Student: The target is pantoate kinase from Methanobrevibacter: MKVSIFVPSNITGFFSIKEDENPLKKGSCGAGVLIDSGVKTIIQTLKKGDDENHQIQIRINGKKDPKNELITLKTIEILKPHIIKNSGKFELKDDLLINHEINVPVGSGFGTSASCSFGTAIGLSKIFNLNLSNNQAGQIAHLTEVELGSGLGDVLSQTSKGIMIRTSPGAPGIGKTNIIRDKNNFSDVLILTKTFGEIDTSSIIEDPKMKKNINKFGLIMQERIINNPTIENFMDCSYEFAKKTGLMNKELLKIVNELKKCTIGASMAMLGNTVFAIANKEDLGKIQKSDNLKAIDFKISKIYNDNIKID

The starting minibinder is: MKEFLESLKGLAPFEAIFSMEFYVETDSPDSKELYKEALKVLSGRSKKERKFIKKQIEELIKEE

Predicted starting complex, target first:
């Protein structure tokens, strides 16, 4: 038995933190964009042909990676009571291999932990015949993210499409999004990204002064995007948020300002050491001719305007 | 029921509540017995966690 789940990356442009004692209501408001690069979670049985105790094995791009497996282990832990309720006990007839194929940098503002958790919840629901809705699987992923402190809005965004505004915080089924309308369903634009290393997001979010600034400017940008929900304004709001909060360091700002000269807009992916830009296809030639940008090996992606794929 | 209740011991407080809600939703006419037994199984938790769990269970009972 084999199942494959694709969950897109979410790049958050700006946000405000919404605390709640109920973790399903905790999250963020703001705006983000889904891209067609992300995580493919593949779950398959490994036949042994004996009566040994069977295990779930976890791999990241085919390899053991204990640090990046934690999100998937926690997802399984939350899901286990649901398996026991459905079957009377937790029992494996064969080993399971969970392999996350990740084609974006981890810890870089792409929401890969959310993608792994969400894909695991959906995939194991299929394997164990739990019949979880996407909202129910997403609630498990959201709880996992809240407990591990790895994100506040990615799972909700991953249930949406294209460029979305998170208008109410919380897990899928509780939080709310509005999709920014585009005449051509985003088919005429590209996403450019470049990651310059990792940053420690937990230390940034835990700083009370920074949290206050994030919430102040995140709310201002949310009002602006709601009043003018366009690709251009999403990028403008994202840029202003990154500048005014001070989250964007001088090195990123330099590159972002060069990208803004020849694209629809550019900013920092929240929270990662990553620049992103939305560009017309024609803009690629301008980038290749720029003395300040031509040496940078940008990854090109499309805006993901579709549902989570299950094969 | 016994194996389900044991599986709650490793979960964060709200995760245990979430699992019990799902249990009741899918096929349990006797939610009060489930909640009562869950409180016993989770009695080894910290005072803060027990208080949170008890409060949340009491709210679930009122909604029924």
């Amino acid at each position: 038995m084999k199942v494959s789940i694709f969950v897109p990356s979410n790049i958050t442009g700006f946000f405000s933190i919404k605390e709640d004692e109920n973790p399903l209501k905790k999250g963020s408001c703001g705006a983000g964009v889904l891209i067609d690069s992300g995580v493919k979670t593949i779950i398959q049985t490994l036949k042994k042909g004996d009566d040994e105790n069977h295990q779930i094995q976890i791999r990241i791009n085919g390899k053991k990676d204990p640090k990046n497996e934690l999100i998937t282990l926690k997802t399984i832990e939350i899901l286990k009571p649901h398996i026991i309720k459905n079957s009377g006990k937790f029992e494996l007839k064969d080993d399971l291999l969970i392999n996350h194929e990740i084609n974006v940098p981890v810890g870089s503002g792409f929401g890969t932990s959310a993608s792994c958790s969400f894909g695991t919840a959906i995939g194991l629901s299929k394997i164990f015949n739990l019949n979880l809705s996407n909202n129910q699987a997403g609630q498990i992923a959201h709880l996992t993210e809240v407990e591990l402190g790895s994100g506040l809005g990615d799972v909700l965004s991953q249930t949406s499409k294209g460029i979305m505004i998170r208008t109410s915080p919380g897990a899928p089924g509780i939080g709310k999004t509005n999709i920014i309308r585009d005449k051509n369903n985003f088919s005429d634009v590209l996403i450019l990204t470049k990651t310059f290393g990792e940053i420690d997001t937990s230390s940034i979010i835990e700083d009370p002064k920074m949290k206050k600034n994030i919430n102040k400017f995140g709310l201002i940008m949310q009002e602006r995007i709601i009043n003018n929900p366009t690709i251009e304004n999403f990028m403008d709001c994202s840029y202003e948020f990154a500048k005014k909060t001070g989250l964007m360091n001088k090195e990123l700002l330099k590159i972002v300002n060069e990208l803004k000269k020849c694209t629809i807009g550019a900013s920092m992916a929240m929270l990662g050491n990553t620049v992103f830009a939305i560009a017309n296809k024609e803009d690629l030639g301008k980038i290749q001719k720029s003395d300040n940008l031509k040496a940078i090996d940008f990854k090109i992606s499309k805006i993901y305007n579709d549902n989570i794929k299950i094969d | 029921m016994k194996e389900f209740l044991e599986s709650l011991k490793g979960l964060a407080p709200f995760e245990a509540i979430f699992s019990m809600e799902f249990y009741v939703e899918t096929d349990s006419p006797d939610s009060k017995e489930l909640y009562k037994e869950a409180l016993k199984v989770l009695s080894g938790r910290s005072k803060k966690e027990r208080k949170f769990i008890k409060k949340q269970i009491e709210e679930l009972i009122k909604e029924e």

Every structure and binding outcome here comes from computation, not experiment.

The first candidate makes the binder replacements F14→E and T26→V. F14 rests against the target's N22, P23, L24 and L143, and T26 hydrogen-bonds to its K85. What happens?

Tutor: Predicted affinity is far lower, and no reliable bound structure emerges. Putting a charge against a largely nonpolar patch is probably costly, though valine also cannot make threonine's side-chain hydrogen bond. The starting sequence remains the working design.

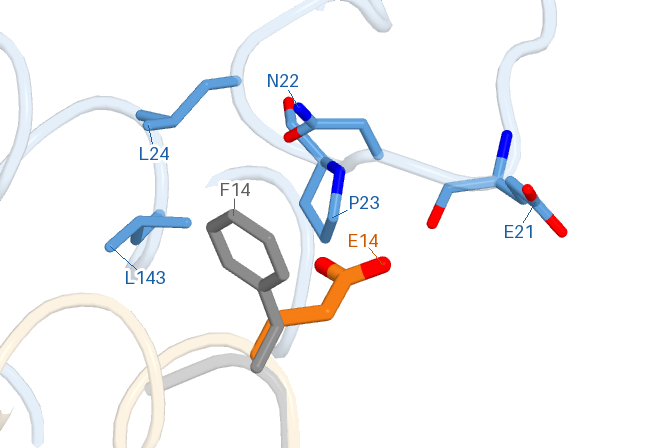
F14→E, overlaid on the earlier pose near target N22, P23, L24 and L143, with the old side chain gray, the new one orange and target residues blue. These views use one predicted model apiece and draw its polar contacts as dashes; some don't hold up in repeat predictions, and the text doesn't count them.

Student: What about S19→F with Y23→K? S19 touches target P81, and Y23 lies against target K85.

Tutor: That ranks far worse, with the binder's placement uncertain. Phenylalanine may be too bulky for serine's spot, or the new lysine may repel K85.

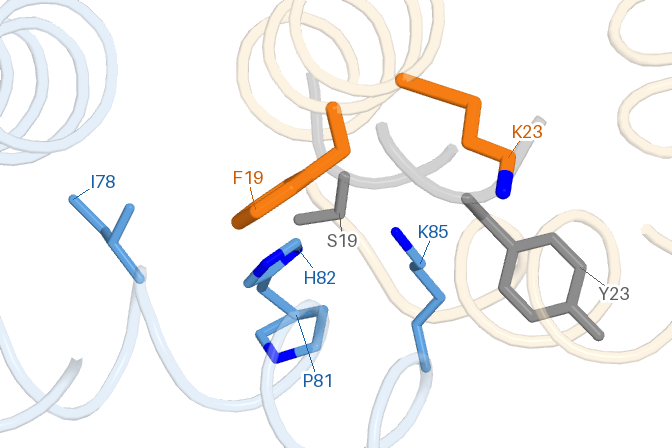
S19→F and Y23→K beside target I78, P81, H82 and K85.

Student: Next come F4→L and D27→Q. F4 sits on target P81, while D27 only grazes target K85.

Tutor: The result is a large predicted loss, without a trustworthy pose. Leucine keeps the nonpolar character, so perhaps the flat ring matters, as aromatic rings often stack well on proline. Removing a negative charge near K85 could also contribute.

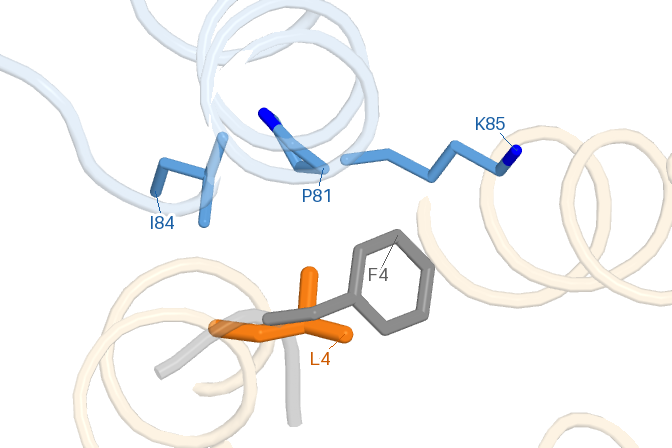
F4→L with target P81, I84 and K85.

Student: And F14→L with D27→T? These alter the ring on target N22, P23, L24 and L143, and the aspartate near target K85.

Tutor: This candidate scores far below the working design and cannot be placed with confidence. Being hydrophobic may not suffice at position 14, where a broad ring spans several target residues, but the second replacement clouds that inference.

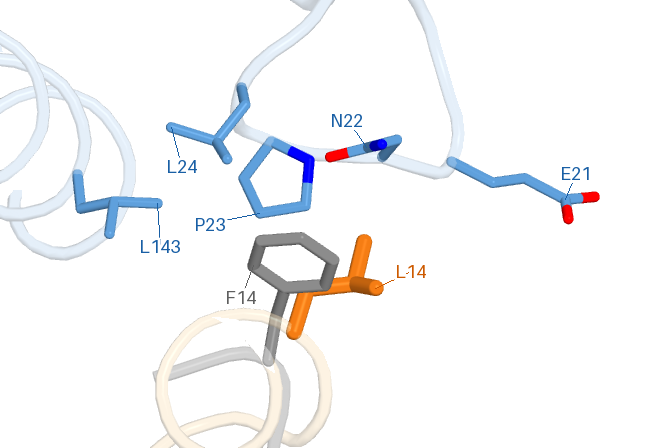
F14→L among target E21, N22, P23, L24 and L143.

Student: In the binder's first helix, E3 contacts target K89 and F4 contacts target P81. How do E3→M and F4→E fare?

Tutor: They are strongly disfavored by the calculation, which gives no dependable contacts. Glutamate seems a poor substitute for a ring against proline, although methionine's share is unknown.

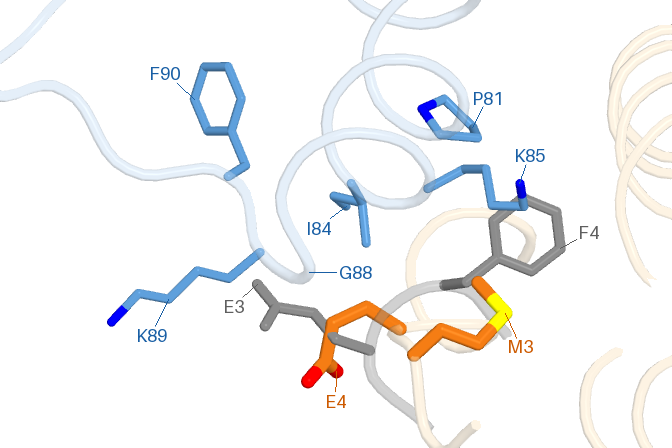
E3→M and F4→E, overlaid on the earlier pose near target P81, I84, K85 and K89.

Student: Now F18→L and Q56→F. F18, in the second helix, touches target L24, H82, Q139, I140 and L143. Q56, in the fourth, has no consistent partner.

Tutor: Predicted affinity is far higher, and this becomes the working design. L18 keeps to target I140 and L143, while F56 reaches target N22. Binder E15 adds packing against L143 and E147, and binder F22 trades L132 for I140. Binder E3 leaves target K89, and binder L11 leaves target E77. The smaller leucine may let the helix settle more comfortably, or the new ring may supply a useful extra foothold; their effects are not separated.

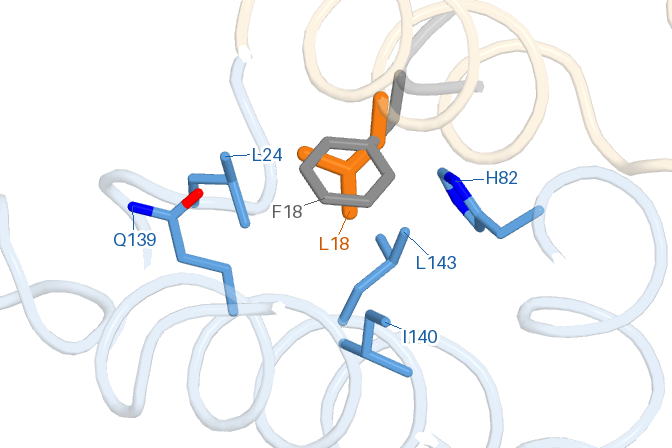
F18→L facing target L24, H82, Q139, I140 and L143.

Student: From there, what do F22→I and D27→N do? F22 meets target H82, Q136 and I140, and D27 now packs against target K85 and forms a salt bridge with it.

Tutor: The ranking is essentially unchanged, so neither is kept. I22 has the same partners, and N27 holds K85 through a hydrogen bond instead. Binder F4 gains target H82, and binder L18 gains target Q139. Isoleucine appears able to do the ring's job, though opposing effects could be cancelling.

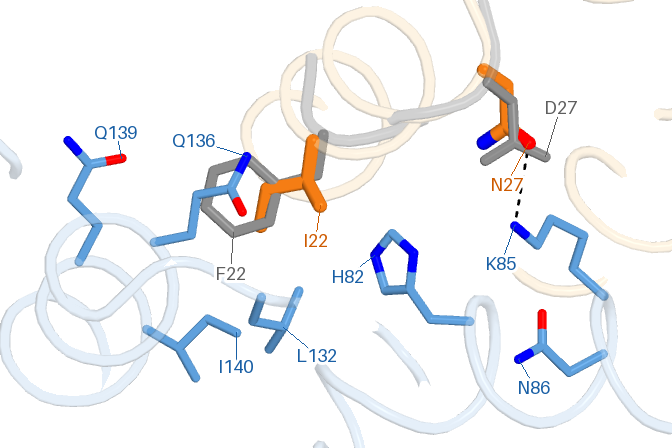
F22→I and D27→N near target H82, K85, Q136 and I140.

Student: Another candidate combines F4→H, A12→L and K55→R. F4 lies on target P81, the loop residue A12 brushes target E147, and K55 forms a salt bridge with target E21.

Tutor: It ranks far worse and yields no convincing pose. Arginine preserves the charge, so I suspect the more polar ring at position 4 or the added bulk at 12. Every candidate replacing F4 so far shows a large predicted loss, though always with other replacements alongside.

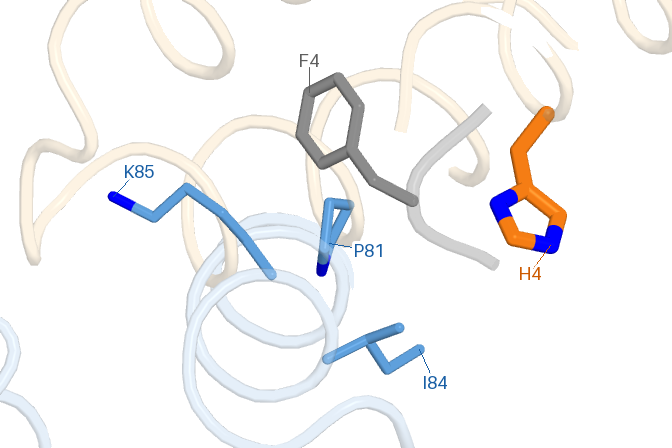
F4→H, overlaid on the earlier pose beside target P81, I84 and K85.

Student: What about S7→A, F22→I and F52→Y? S7 touches target P81, F22 meets target H82, Q136 and I140, and F52, in the fourth helix, skims target E21.

Tutor: That is a predicted gain, and all three enter the working design. A7 and I22 keep their predecessors' partners, and Y52 lightly touches target E21 and P23. Again binder F4 picks up H82 and binder L18 picks up Q139, suggesting that isoleucine prompts those shifts. Alanine may help by stabilizing the helix and suiting the nonpolar proline, but the gain belongs to the trio.

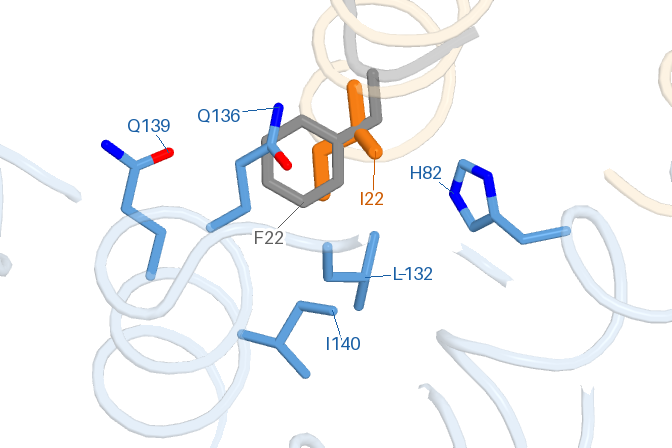
F22→I amid target H82, L132, Q136, Q139 and I140.

Student: Next are E21→F and T26→H in the second helix. The binder's E21 just reaches target L24, and T26 has only glancing contact with target K85, L130, N131, L132 and Q136.

Tutor: This scores below the working design. F21 finds no steady partner, while H26 hydrogen-bonds to the backbone of L130 and N131 and leans on N131. Those added contacts do not explain the loss; leaving a nonpolar ring unpartnered might.

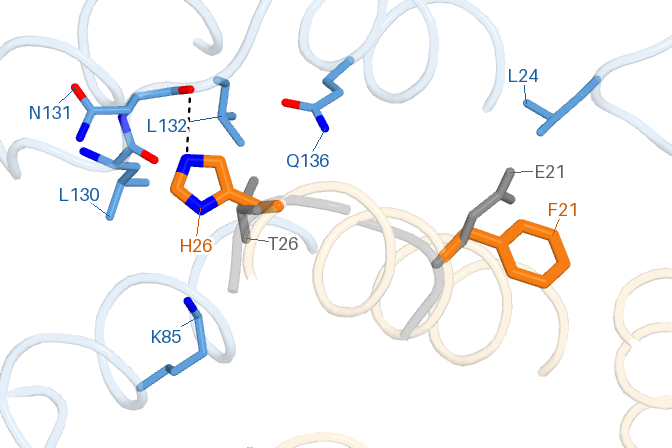
T26→H and E21→F with target L24, K85, L130, N131, L132 and Q136.

Student: And L11→F with Y23→V? L11, in a loop, now rests on target P81, and Y23 on target K85.

Tutor: Predicted affinity is much lower. F11 spreads over target E77, I78 and P81, V23 still touches K85, and binder Y52 hydrogen-bonds to the backbone of target E21. However, the binder's F4, L8 and F14 lose the target's K85, P81 and L143, respectively. The larger loop residue may pry its neighbors away, or valine may cover the lysine less well than tyrosine.

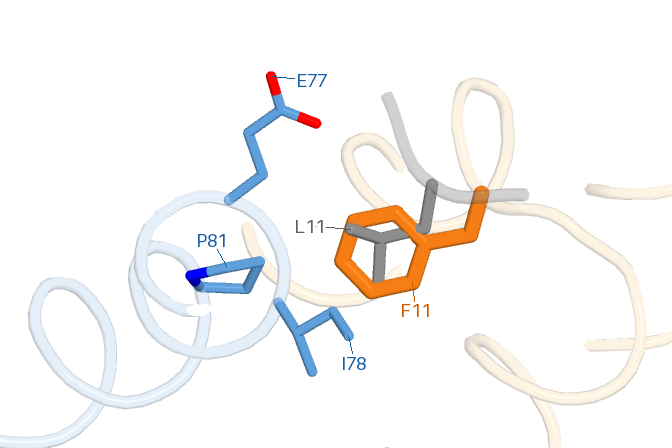
L11→F against target E77, I78 and P81.

Student: How about F14→M and L18→K? F14 covers target N22, P23, L24 and L143, and L18 contacts target Q139, I140 and L143.

Tutor: The calculation heavily disfavors the pair. M14 retains all but N22, while K18 hydrogen-bonds to Q139 and touches L143 but gives up I140. Binder L11 slides from P81 to E77 and I78, binder E15 stops packing against E147, and Y52 again bonds to target E21's backbone. A charge beside nonpolar side chains probably costs more than a hydrogen bond repays, and losing the ring may add to that.

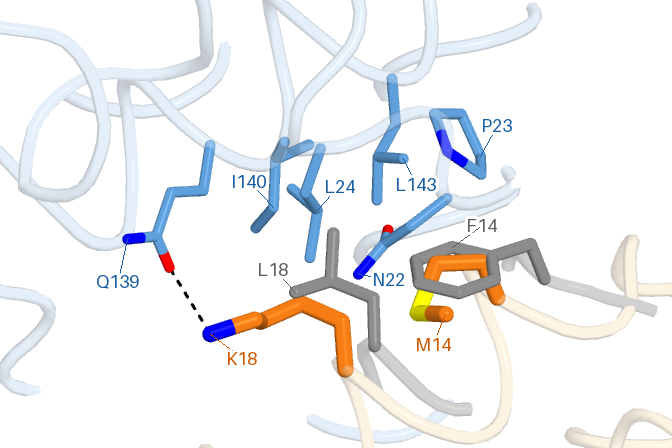
F14→M and L18→K near target N22, P23, L24, Q139, I140 and L143.

Student: Then A7→I and E15→T. A7 sits on target P81. E15 forms a salt bridge with target K74 and lies against I78, L143 and the similarly charged E147.

Tutor: They bring a large predicted loss and leave the binding geometry unresolved. Any relief from repulsion by E147 may be outweighed by losing the salt bridge, or isoleucine may crowd P81.

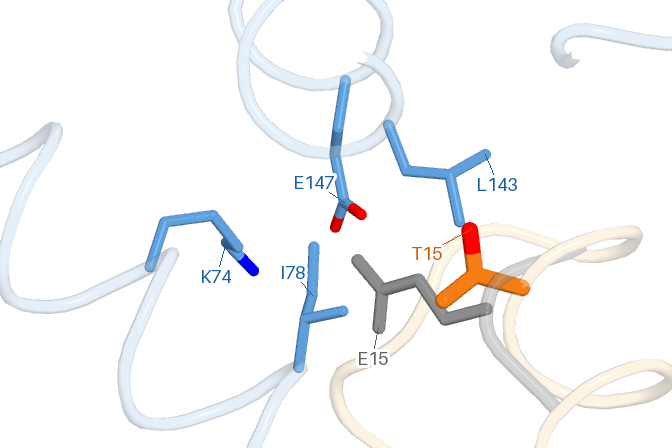
E15→T among target K74, I78, L143 and E147.

Student: What happens with E21→R and S28→K? Binder E21 grazes target L24, and S28, in a loop, makes no lasting target contact.

Tutor: The candidate ranks better, and both replacements join the working design. R21 only brushes target L24, Q139 and I174, and K28 has no steady partner, so the contacts offer little explanation. A more positive overall charge is one possible cause.

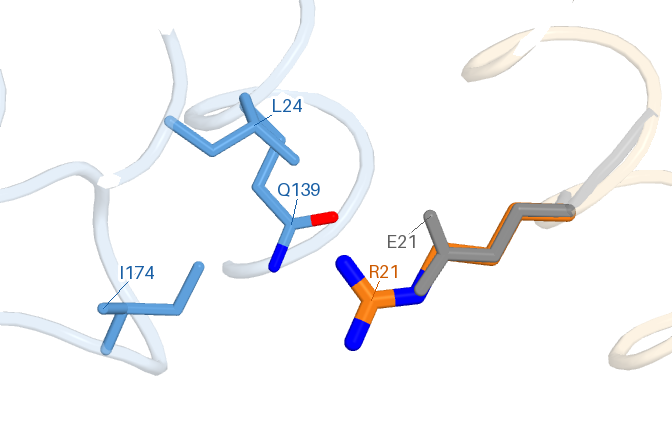
E21→R near target L24, Q139 and I174.

Student: Now E3→A, A7→K and E15→S. E3 currently touches target I84 and A7 target P81, while E15 pairs with target K74 and contacts I78, L143 and E147.

Tutor: It scores far below the working design, with no credible pose. Serine, like threonine, cannot preserve the salt bridge. But both candidates replacing E15 also enlarge position 7, so either change could be responsible.

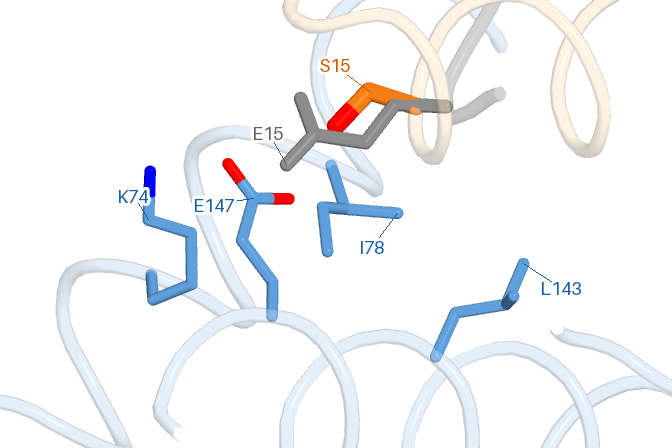
E15→S beside target K74, I78, L143 and E147.

Student: And A7→K with Y23→Q, where A7 contacts target P81 and Y23 contacts target K85?

Tutor: Predicted affinity is far lower. The binder adopts a different pose, in which neither new residue consistently touches the target. Lysine may not fit where alanine does, and glutamine lacks tyrosine's broad face for packing along K85.

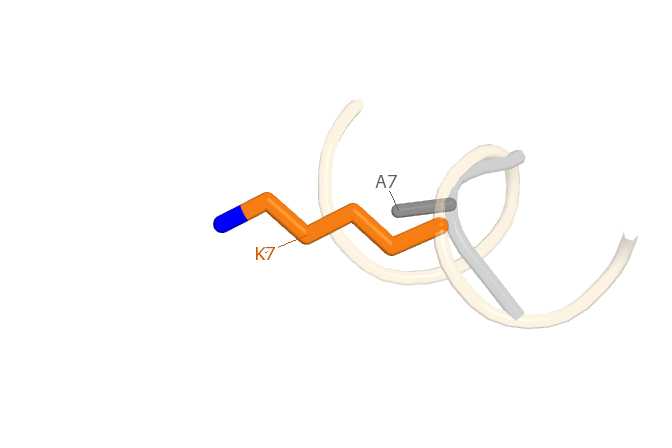
A7→K, with the old binder overlaid on the new pose and no target residue near enough to draw.

Student: Which design ranks best overall?

Tutor: The one carrying S7→A, F18→L, E21→R, F22→I, S28→K, F52→Y and Q56→F, whose predicted affinity is far higher than the start's: MKEFLEALKGLAPFEAILSMRIYVETDKPDSKELYKEALKVLSGRSKKERKYIKKFIEELIKEE

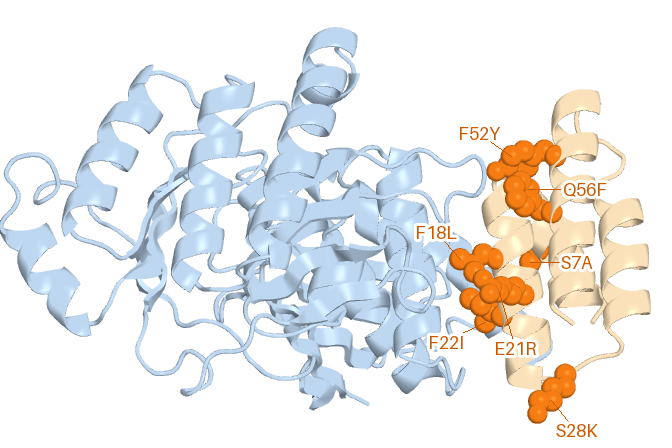
The final complex, with the target pale blue, the binder pale orange and side chains differing from the start as orange spheres.

Student: So what does this target want from a binder?

Tutor: The predictions favor a nonpolar center with well-fitted side chains: an aromatic F14 over target N22, P23, L24 and L143, and medium-sized L18 and I22 around target I140. Against target P81, they favor the ring of F4, a small A7 and an aliphatic L11, with aromatic Y23 along target K85.

Around that center, the modelled binder pairs acidic E15 and D27 with target K74 and K85, and basic K55 with target E21. Its E25 hydrogen-bonds to target Q136, and its F56 ring rests on target E21 and N22.

The calculation disfavors candidates that put charge at binder positions 14 or 18, remove the rings at 4, 14 or 23, add bulk at 7, 11 or 19, or give up E15. Since every candidate combines replacements, these preferences for individual positions remain inferences.